Single replacements in a minibinder against an archaeal ArsR family regulator

The target was an ArsR family transcriptional regulator from a Candidatus Bathyarchaeota archaeon.

Target sequence: MLKILFGDNALTKILDFFLENRFWDYTKTDVAREAEVSRVQLYRVWPILEKLRIVKPSRKIGATVLYKANTESPIFKKLSELALEIASKAHEETIKEEEKVAVPVEA

Starting minibinder sequence: MSKKAIKIYKEIAELVEKYVKDPELQKLIEEIGKAAHKPPKEILKKLEKFMEKFAKLRHKVEEKSGASPEDLEIIYEIQAKLSKLQFLLKAAQ

Predicted complex (target, then binder):
Amino acid sequence: MLKILFGDNALTKILDFFLENRFWDYTKTDVAREAEVSRVQLYRVWPILEKLRIVKPSRKIGATVLYKANTESPIFKKLSELALEIASKAHEETIKEEEKVAVPVEA
Amino acid sequence: MSKKAIKIYKEIAELVEKYVKDPELQKLIEEIGKAAHKPPKEILKKLEKFMEKFAKLRHKVEEKSGASPEDLEIIYEIQAKLSKLQFLLKAAQ
């Protein structure tokens, strides 16, 4: 998760959302709701994501456009590698903590 | 799987059993549970197969006239949990 390294803000919330949810497409409204950012925050960040090709349009339902992580983007790929490395380190620390405090379950 | 991944899996399985009336999806989610002791890469294969079929279900629900807000909320909840589980398994590889 990028928020661990760069802080918990609108940009990192939306980036982490797409890094963790690359399989699906979403409306902008869905992204704001699921990433827990306001519409104002989303609109401020969105041009950055489009400029760097981190997101792309996927399909339309009526007039509404759905967007998806652009897994072909070199920037997205590098962010994905970084996010997975950060998450892997956090997972290792969680396992070590569980091993330190692990107690056999009494019968 | 990790304790966190197992908890998320159980939440997904409960929602699928209760709200998803697709026998193949119900079978696939059970197969993921049976694979819980296997390496994350093998679990990921099964999970991603489930996710592909689930995306087709979502598209059908979205295209139907009269899809209820409650149905869409359940679908989005399952998606969020599927994505979280996938990410945890990728991080554990």

Every structure and outcome here reflects how a prediction model saw the interface, and none was measured in a laboratory.

Step 1 introduced A80K in helix 4 of the binder, and computed binding went up. The alanine had only grazed target N21 and E34, whereas the longer, positively charged lysine formed a salt bridge with E34. Binder F87 also gained contact with target M1, and binder K90 with target L84. The new charge pair was a plausible source of the gain, and this variant became the working design.

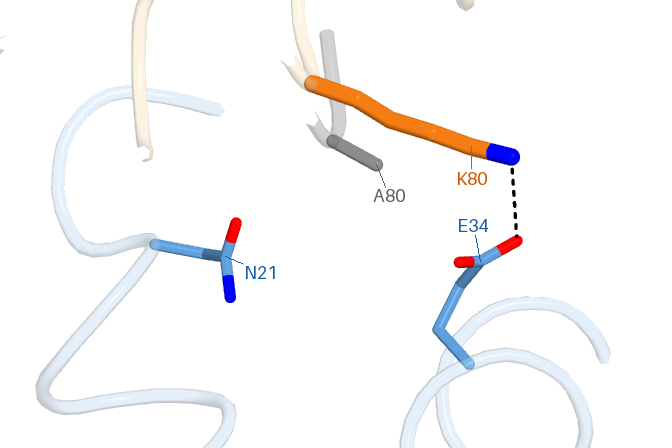
A80K beside target N21 and E34, with the old side chain in gray, the new one in orange and target residues in blue. The close-ups each come from a single predicted structure, whose polar contacts are dashed; the description keeps to bonds found in a majority of the models.

In step 2, F87V in helix 4 scored below the working design. The phenylalanine had rested against target M1, L19, E20, L84 and A87, a mostly hydrophobic patch, of which valine reached only E20. Binder Q79 lost its backbone hydrogen bond to target W24, and binder S83 and K90 stopped packing against target N21 and L84, respectively. Valine was probably too small to cover the patch, and F87 was kept.

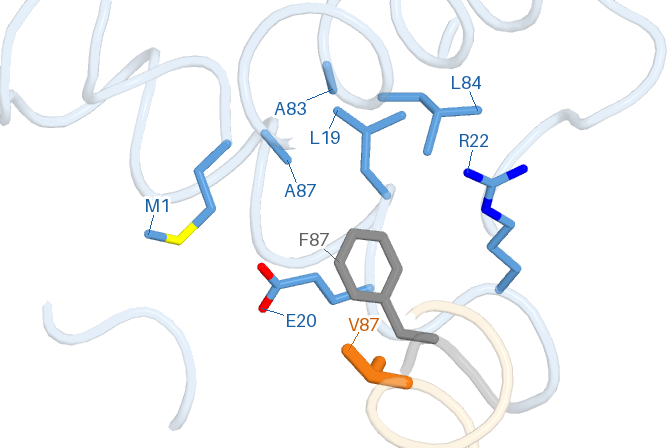
F87V with target M1, L19, E20, R22, A83, L84 and A87.

Step 3, K90M in helix 4, was predicted to boost binding greatly. The lysine had lain against target R22 and L84, bringing its positive charge close to that of the arginine. Methionine, similarly long and flexible but uncharged, touched the same residues. It most likely relieved the repulsion while offering the leucine a more hydrophobic partner. K90M joined A80K in the working design.

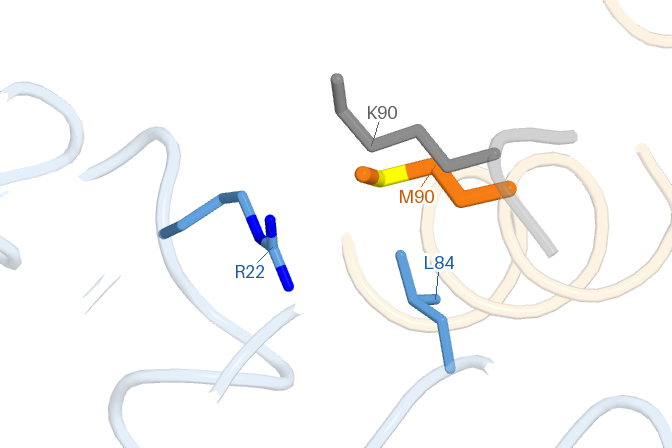
K90M next to target R22 and L84.

With S83N in helix 4, step 4, computed binding went down sharply. The serine had contacted target N21 and hydrogen-bonded to target W24. Asparagine preserved both interactions and added a hydrogen bond to N21, but the backbone hydrogen bond between binder Q79 and target W24 disappeared. The larger side chain may have disturbed a close fit that an extra polar contact could not make up for. S83 was retained.

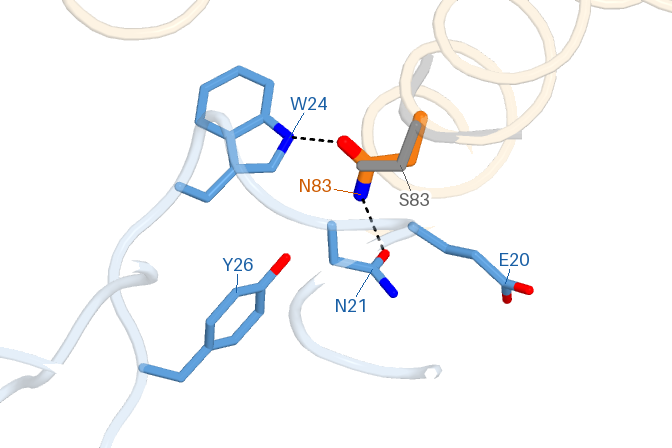
S83N among target E20, N21, W24 and Y26.

Step 5 tested F87K, which scored far below the working design. Whereas the phenylalanine had covered target M1, L19, E20, L84 and A87, the lysine variant could not be placed reliably, so its contacts were unknown. Exchanging a broad nonpolar ring for a charged chain presumably suited this patch poorly, and the replacement was dropped.

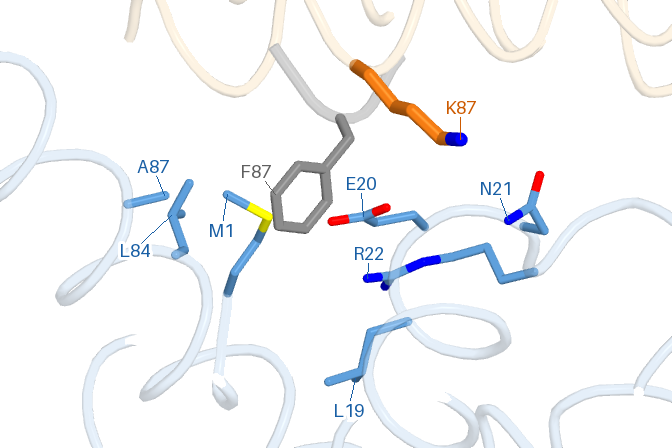
F87K with target M1, L19, E20, N21, R22, L84 and A87.

The replacement in step 6, Q79M in helix 4, was expected to enhance affinity. Like glutamine, methionine lay against target W24 and made a backbone hydrogen bond to it. The new contacts arose about a helical turn away, where binder Y76 settled against target Y26 and E34 and hydrogen-bonded to target R33. A less polar neighbor for the tryptophan, the recruitment of Y76, or both could have accounted for the gain. Q79M was carried forward with A80K and K90M.

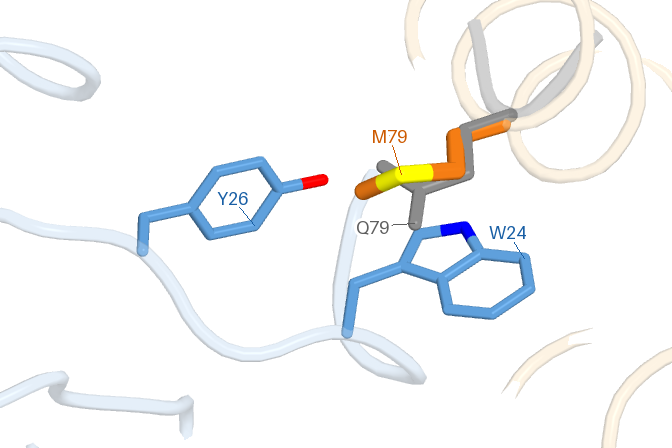
Q79M beside target W24 and Y26.

In step 7, E52W in helix 3 left computed binding essentially unchanged. Tryptophan leaned on target F23 as the glutamate had, while binder A55 lost contact with target W24. The large ring found no additional partner, and the replacement was not adopted.

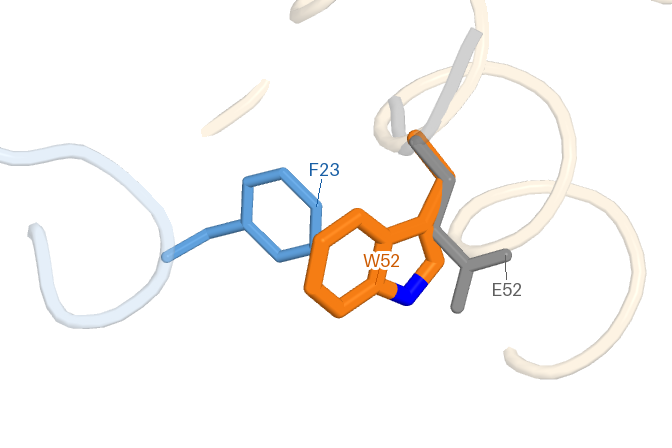
E52W next to target F23.

E48D in helix 3, step 8, scored level with the working design. The glutamate had merely brushed target F23, and the shorter aspartate made no consistent contact with the target. Binder A55 again parted from target W24. Position 48 appeared too peripheral for the shortening to matter, and E48 stayed.

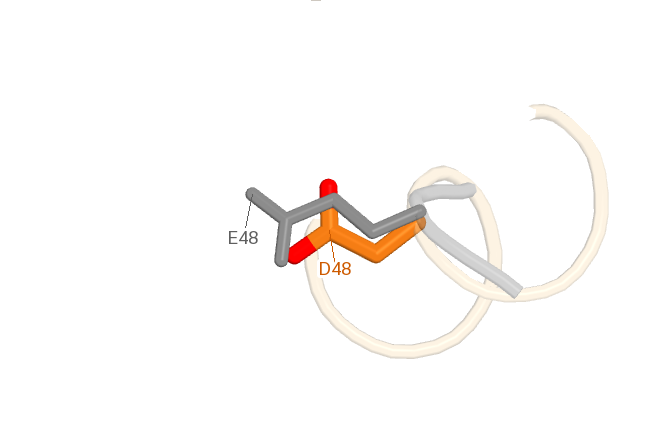
E48D, with no target residue near enough to be drawn.

Step 9 made the replacement A91L in helix 4, with no appreciable effect on predicted affinity. The alanine had touched only target A87, while leucine extended to target L84 and S88 as well. Binder F87, however, lost its contact with target L19, so added packing at one position may have been offset at its neighbor. The working design kept A91.

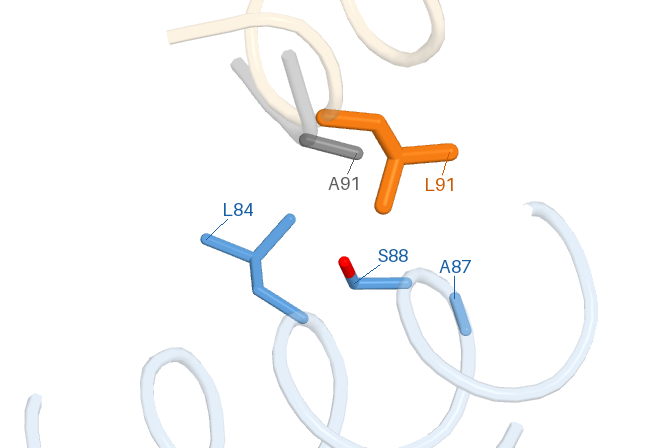
A91L against target L84, A87 and S88.

In step 10, L82N in helix 4 was predicted to diminish binding severely. The leucine had been among the nonpolar side chains surrounding target W24, and the asparagine variant gave no trustworthy arrangement of the complex. Since the two side chains are not very different in size, the likelier problem was a polar amide where the tryptophan ring favored a hydrophobic surface. L82 was kept.

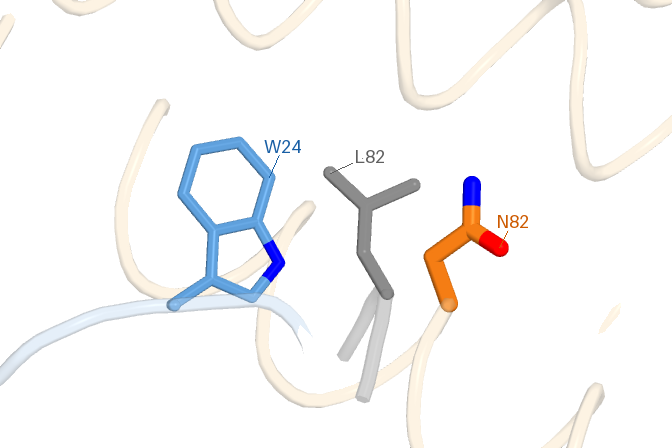
L82N beside target W24.

Computed binding went down in step 11, which introduced R58Y in helix 3. The arginine had formed a salt bridge with target D25 and a hydrogen bond to its backbone, despite lying near the positive charge of target R59. Tyrosine made only glancing contact with either residue, and binder Y76 came away from target Y26, R33 and E34. The bonds to D25 apparently outweighed any repulsion from R59, and the arginine remained.

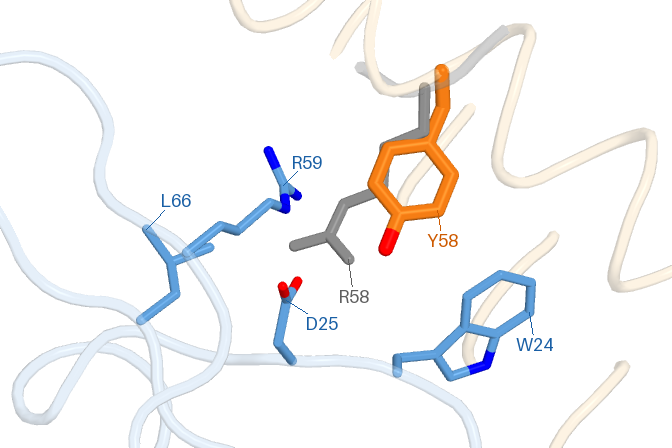
R58Y with target W24, D25, R59 and L66.

Step 12, S83I, was expected to reduce affinity greatly. In the working design the serine now hydrogen-bonded to both target N21 and W24 while nestling against N21. With isoleucine, which is branched and has no hydroxyl, the binder's placement was uncertain. Together with the asparagine result, this suggested that the site had little room for anything larger than serine, whether polar or not. The replacement was discarded.

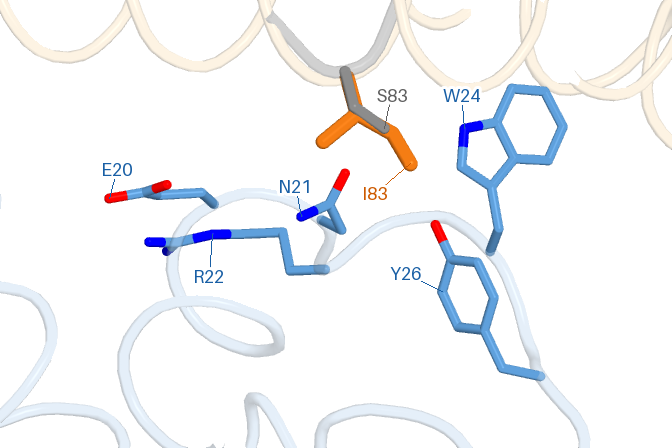
S83I, with the variant laid onto the earlier design's pose, near target E20, N21, R22, W24 and Y26.

In step 13, E52V scored about the same as the working design. Valine maintained the contact with target F23, and nothing changed elsewhere. An acidic, a large aromatic and a small branched side chain had thus fared alike, suggesting that this contact depended little on side-chain chemistry. E52 was left in place.

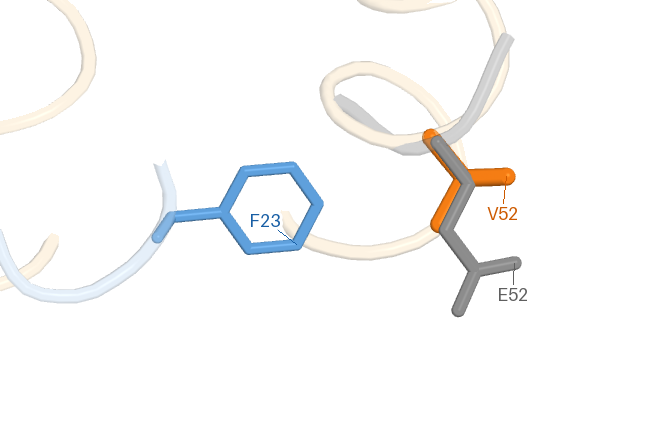
E52V beside target F23.

Step 14 brought E62W into helix 3 and was predicted to diminish binding. The glutamate had formed a salt bridge with target R59 and rested against target I61. Tryptophan touched both but could not pair with the charge. Binder R58 also lost its hydrogen bond to the backbone of target D25, and binder A55 its contact with target W24. Bulk seemed a poor substitute for the salt bridge, and E62 was retained.

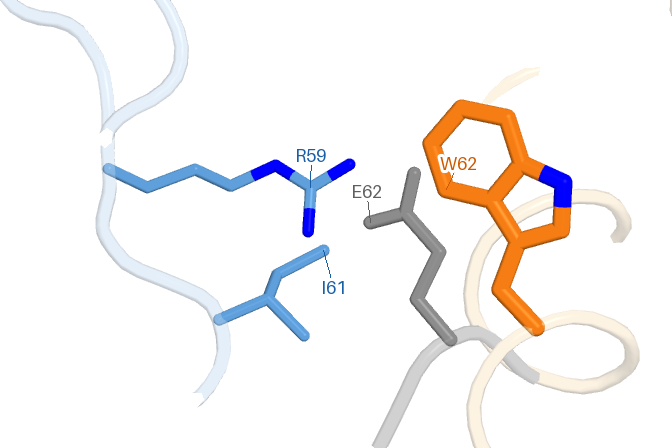
E62W next to target R59 and I61.

F87R, in step 15, scored far below the working design. Arginine lay against target E20 and hydrogen-bonded to its backbone, but gave up the ring's contacts with target M1, L19, L84 and A87. Binder Y76 lost its hydrogen bond to target R33, and binder M90 separated from target L84. As with valine and lysine, poor coverage of the hydrophobic patch was the probable cause, perhaps aggravated here by the charge. F87 stayed.

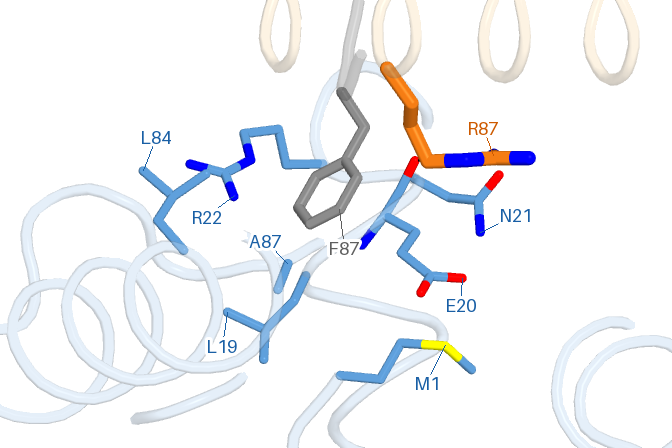
F87R among target M1, L19, E20, N21, R22, L84 and A87.

In step 16, I6L in helix 1 made no real difference to computed binding. Neither isoleucine nor leucine engaged the target in any lasting way, consistent with a conservative exchange outside the interface. The contact between binder A55 and target W24 was lost, again without evident cost. I6L was not carried forward.

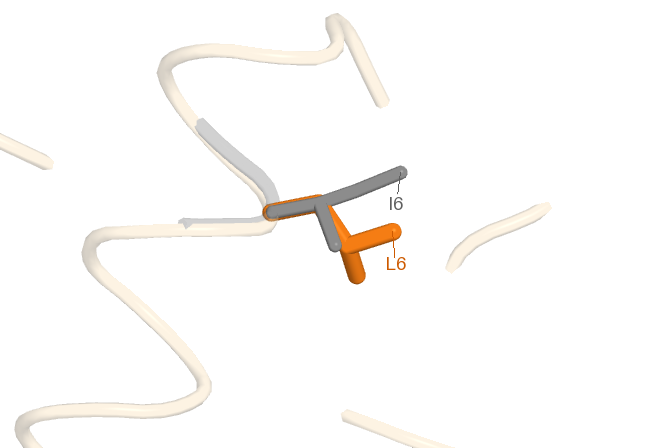
I6L, with no target residue close enough to be shown.

Step 17 tested M79W, and computed binding went down steeply. Tryptophan still touched target W24, reached target F23 and hydrogen-bonded to target Y26, but lacked methionine's backbone hydrogen bond to W24. Binder R58 and Y76 gained contact with W24 as binder M51 lost it. Binder E62 also left target I61, and Y76 no longer bonded to target R33. The bulky ring seemed to have won its new contacts by rearranging a well-fitted region, and M79 was kept.

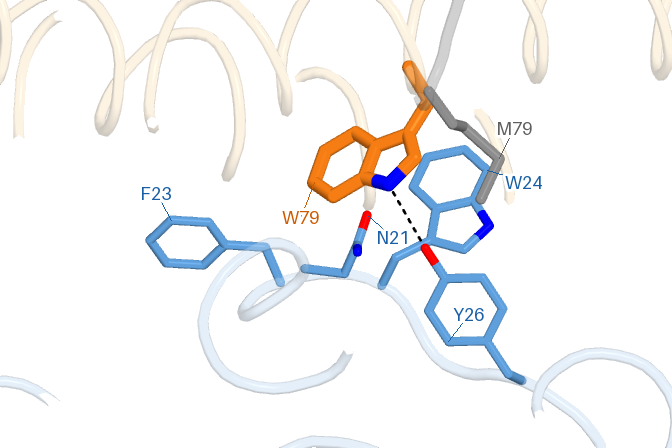
M79W with target N21, F23, W24 and Y26.

The replacement E62F, in step 18, was expected to reduce affinity. Phenylalanine held no stable contact with the target, forfeiting both the salt bridge to target R59 and the packing against target I61. Binder Y76 also disengaged from target Y26, R33 and E34. The result again pointed to the value of the negative charge, and the working design was unchanged.

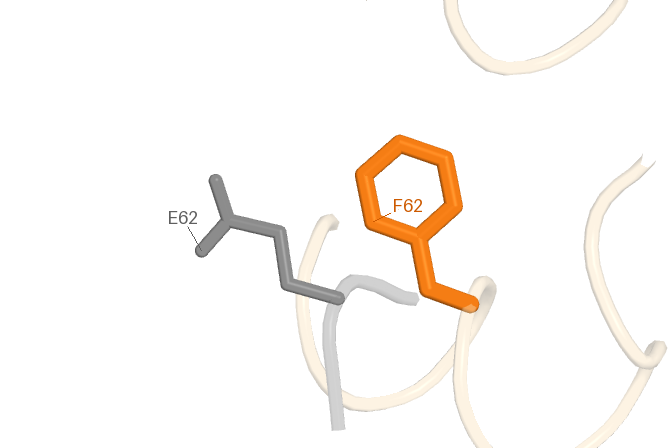
E62F, with the old binder laid onto the new pose and no target residue near enough to be drawn.

In step 19, E62Y scored below the working design. Tyrosine only skimmed target R59 and did not reach target I61, and binder A55 lost contact with target W24. Its hydroxyl apparently could not stand in for a carboxylate. Every aromatic residue tried here had removed the salt bridge and lowered predicted binding, and E62 was kept.

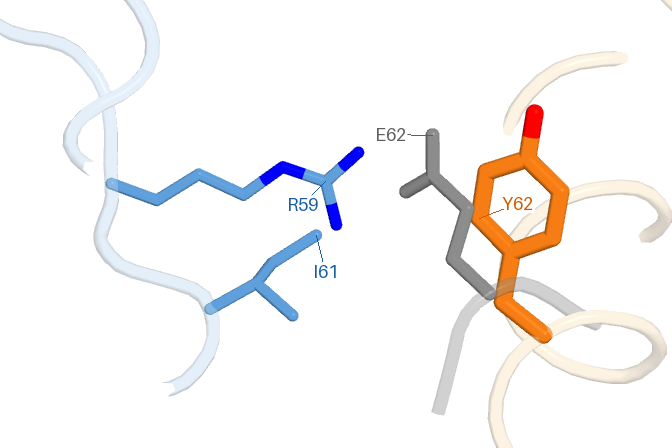
E62Y beside target R59 and I61.

The best design overall was the one reached in step 6, carrying Q79M, A80K and K90M. It scored far above the starting design, and its interface was predicted with confidence.

Final minibinder sequence: MSKKAIKIYKEIAELVEKYVKDPELQKLIEEIGKAAHKPPKEILKKLEKFMEKFAKLRHKVEEKSGASPEDLEIIYEIMKKLSKLQFLLMAAQ

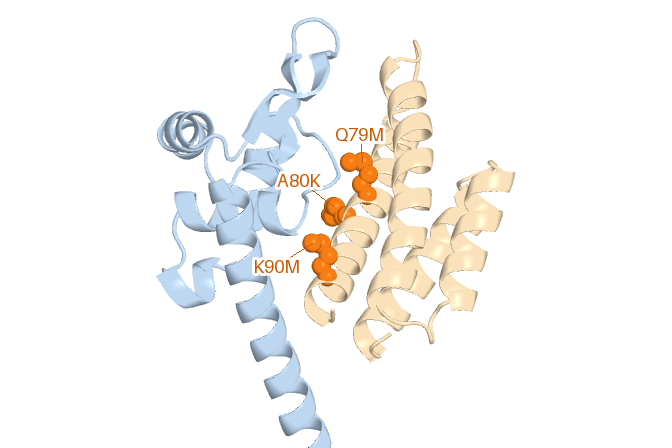
The whole final complex, with the target in pale blue, the binder in pale orange and the side chains that differ from the start as orange spheres.

Taken together, the predictions favored a binder whose helices 3 and 4 covered two largely hydrophobic areas. Target W24 was surrounded by binder M51, F54, A55, M79 and L82, with flexible methionine preferred at 79 and nonpolar leucine at 82. The patch around target M1, L19, L84 and A87 was best served by a phenylalanine ring at binder position 87, flanked by an uncharged methionine at 90 against target R22 and L84. Between these areas, binder position 83 favored a small serine able to hydrogen-bond to target N21 and W24.

Around this core, the predictions favored complementary charges, with binder R58 facing target D25 and binder E62 facing target R59, while binder Y76 engaged target Y26, R33 and E34. Lysine at binder position 80 helped when introduced, although its salt bridge to target E34 was not among the final contacts. Binder positions 6, 48, 52 and 91 tolerated the replacements tried without benefit. The changes to avoid, by these predictions, were a smaller or positively charged residue at 87, a positive charge at 90, a polar amide at 82, added bulk at 83, a large ring at 79, and aromatic residues in place of the salt bridges at 58 and 62.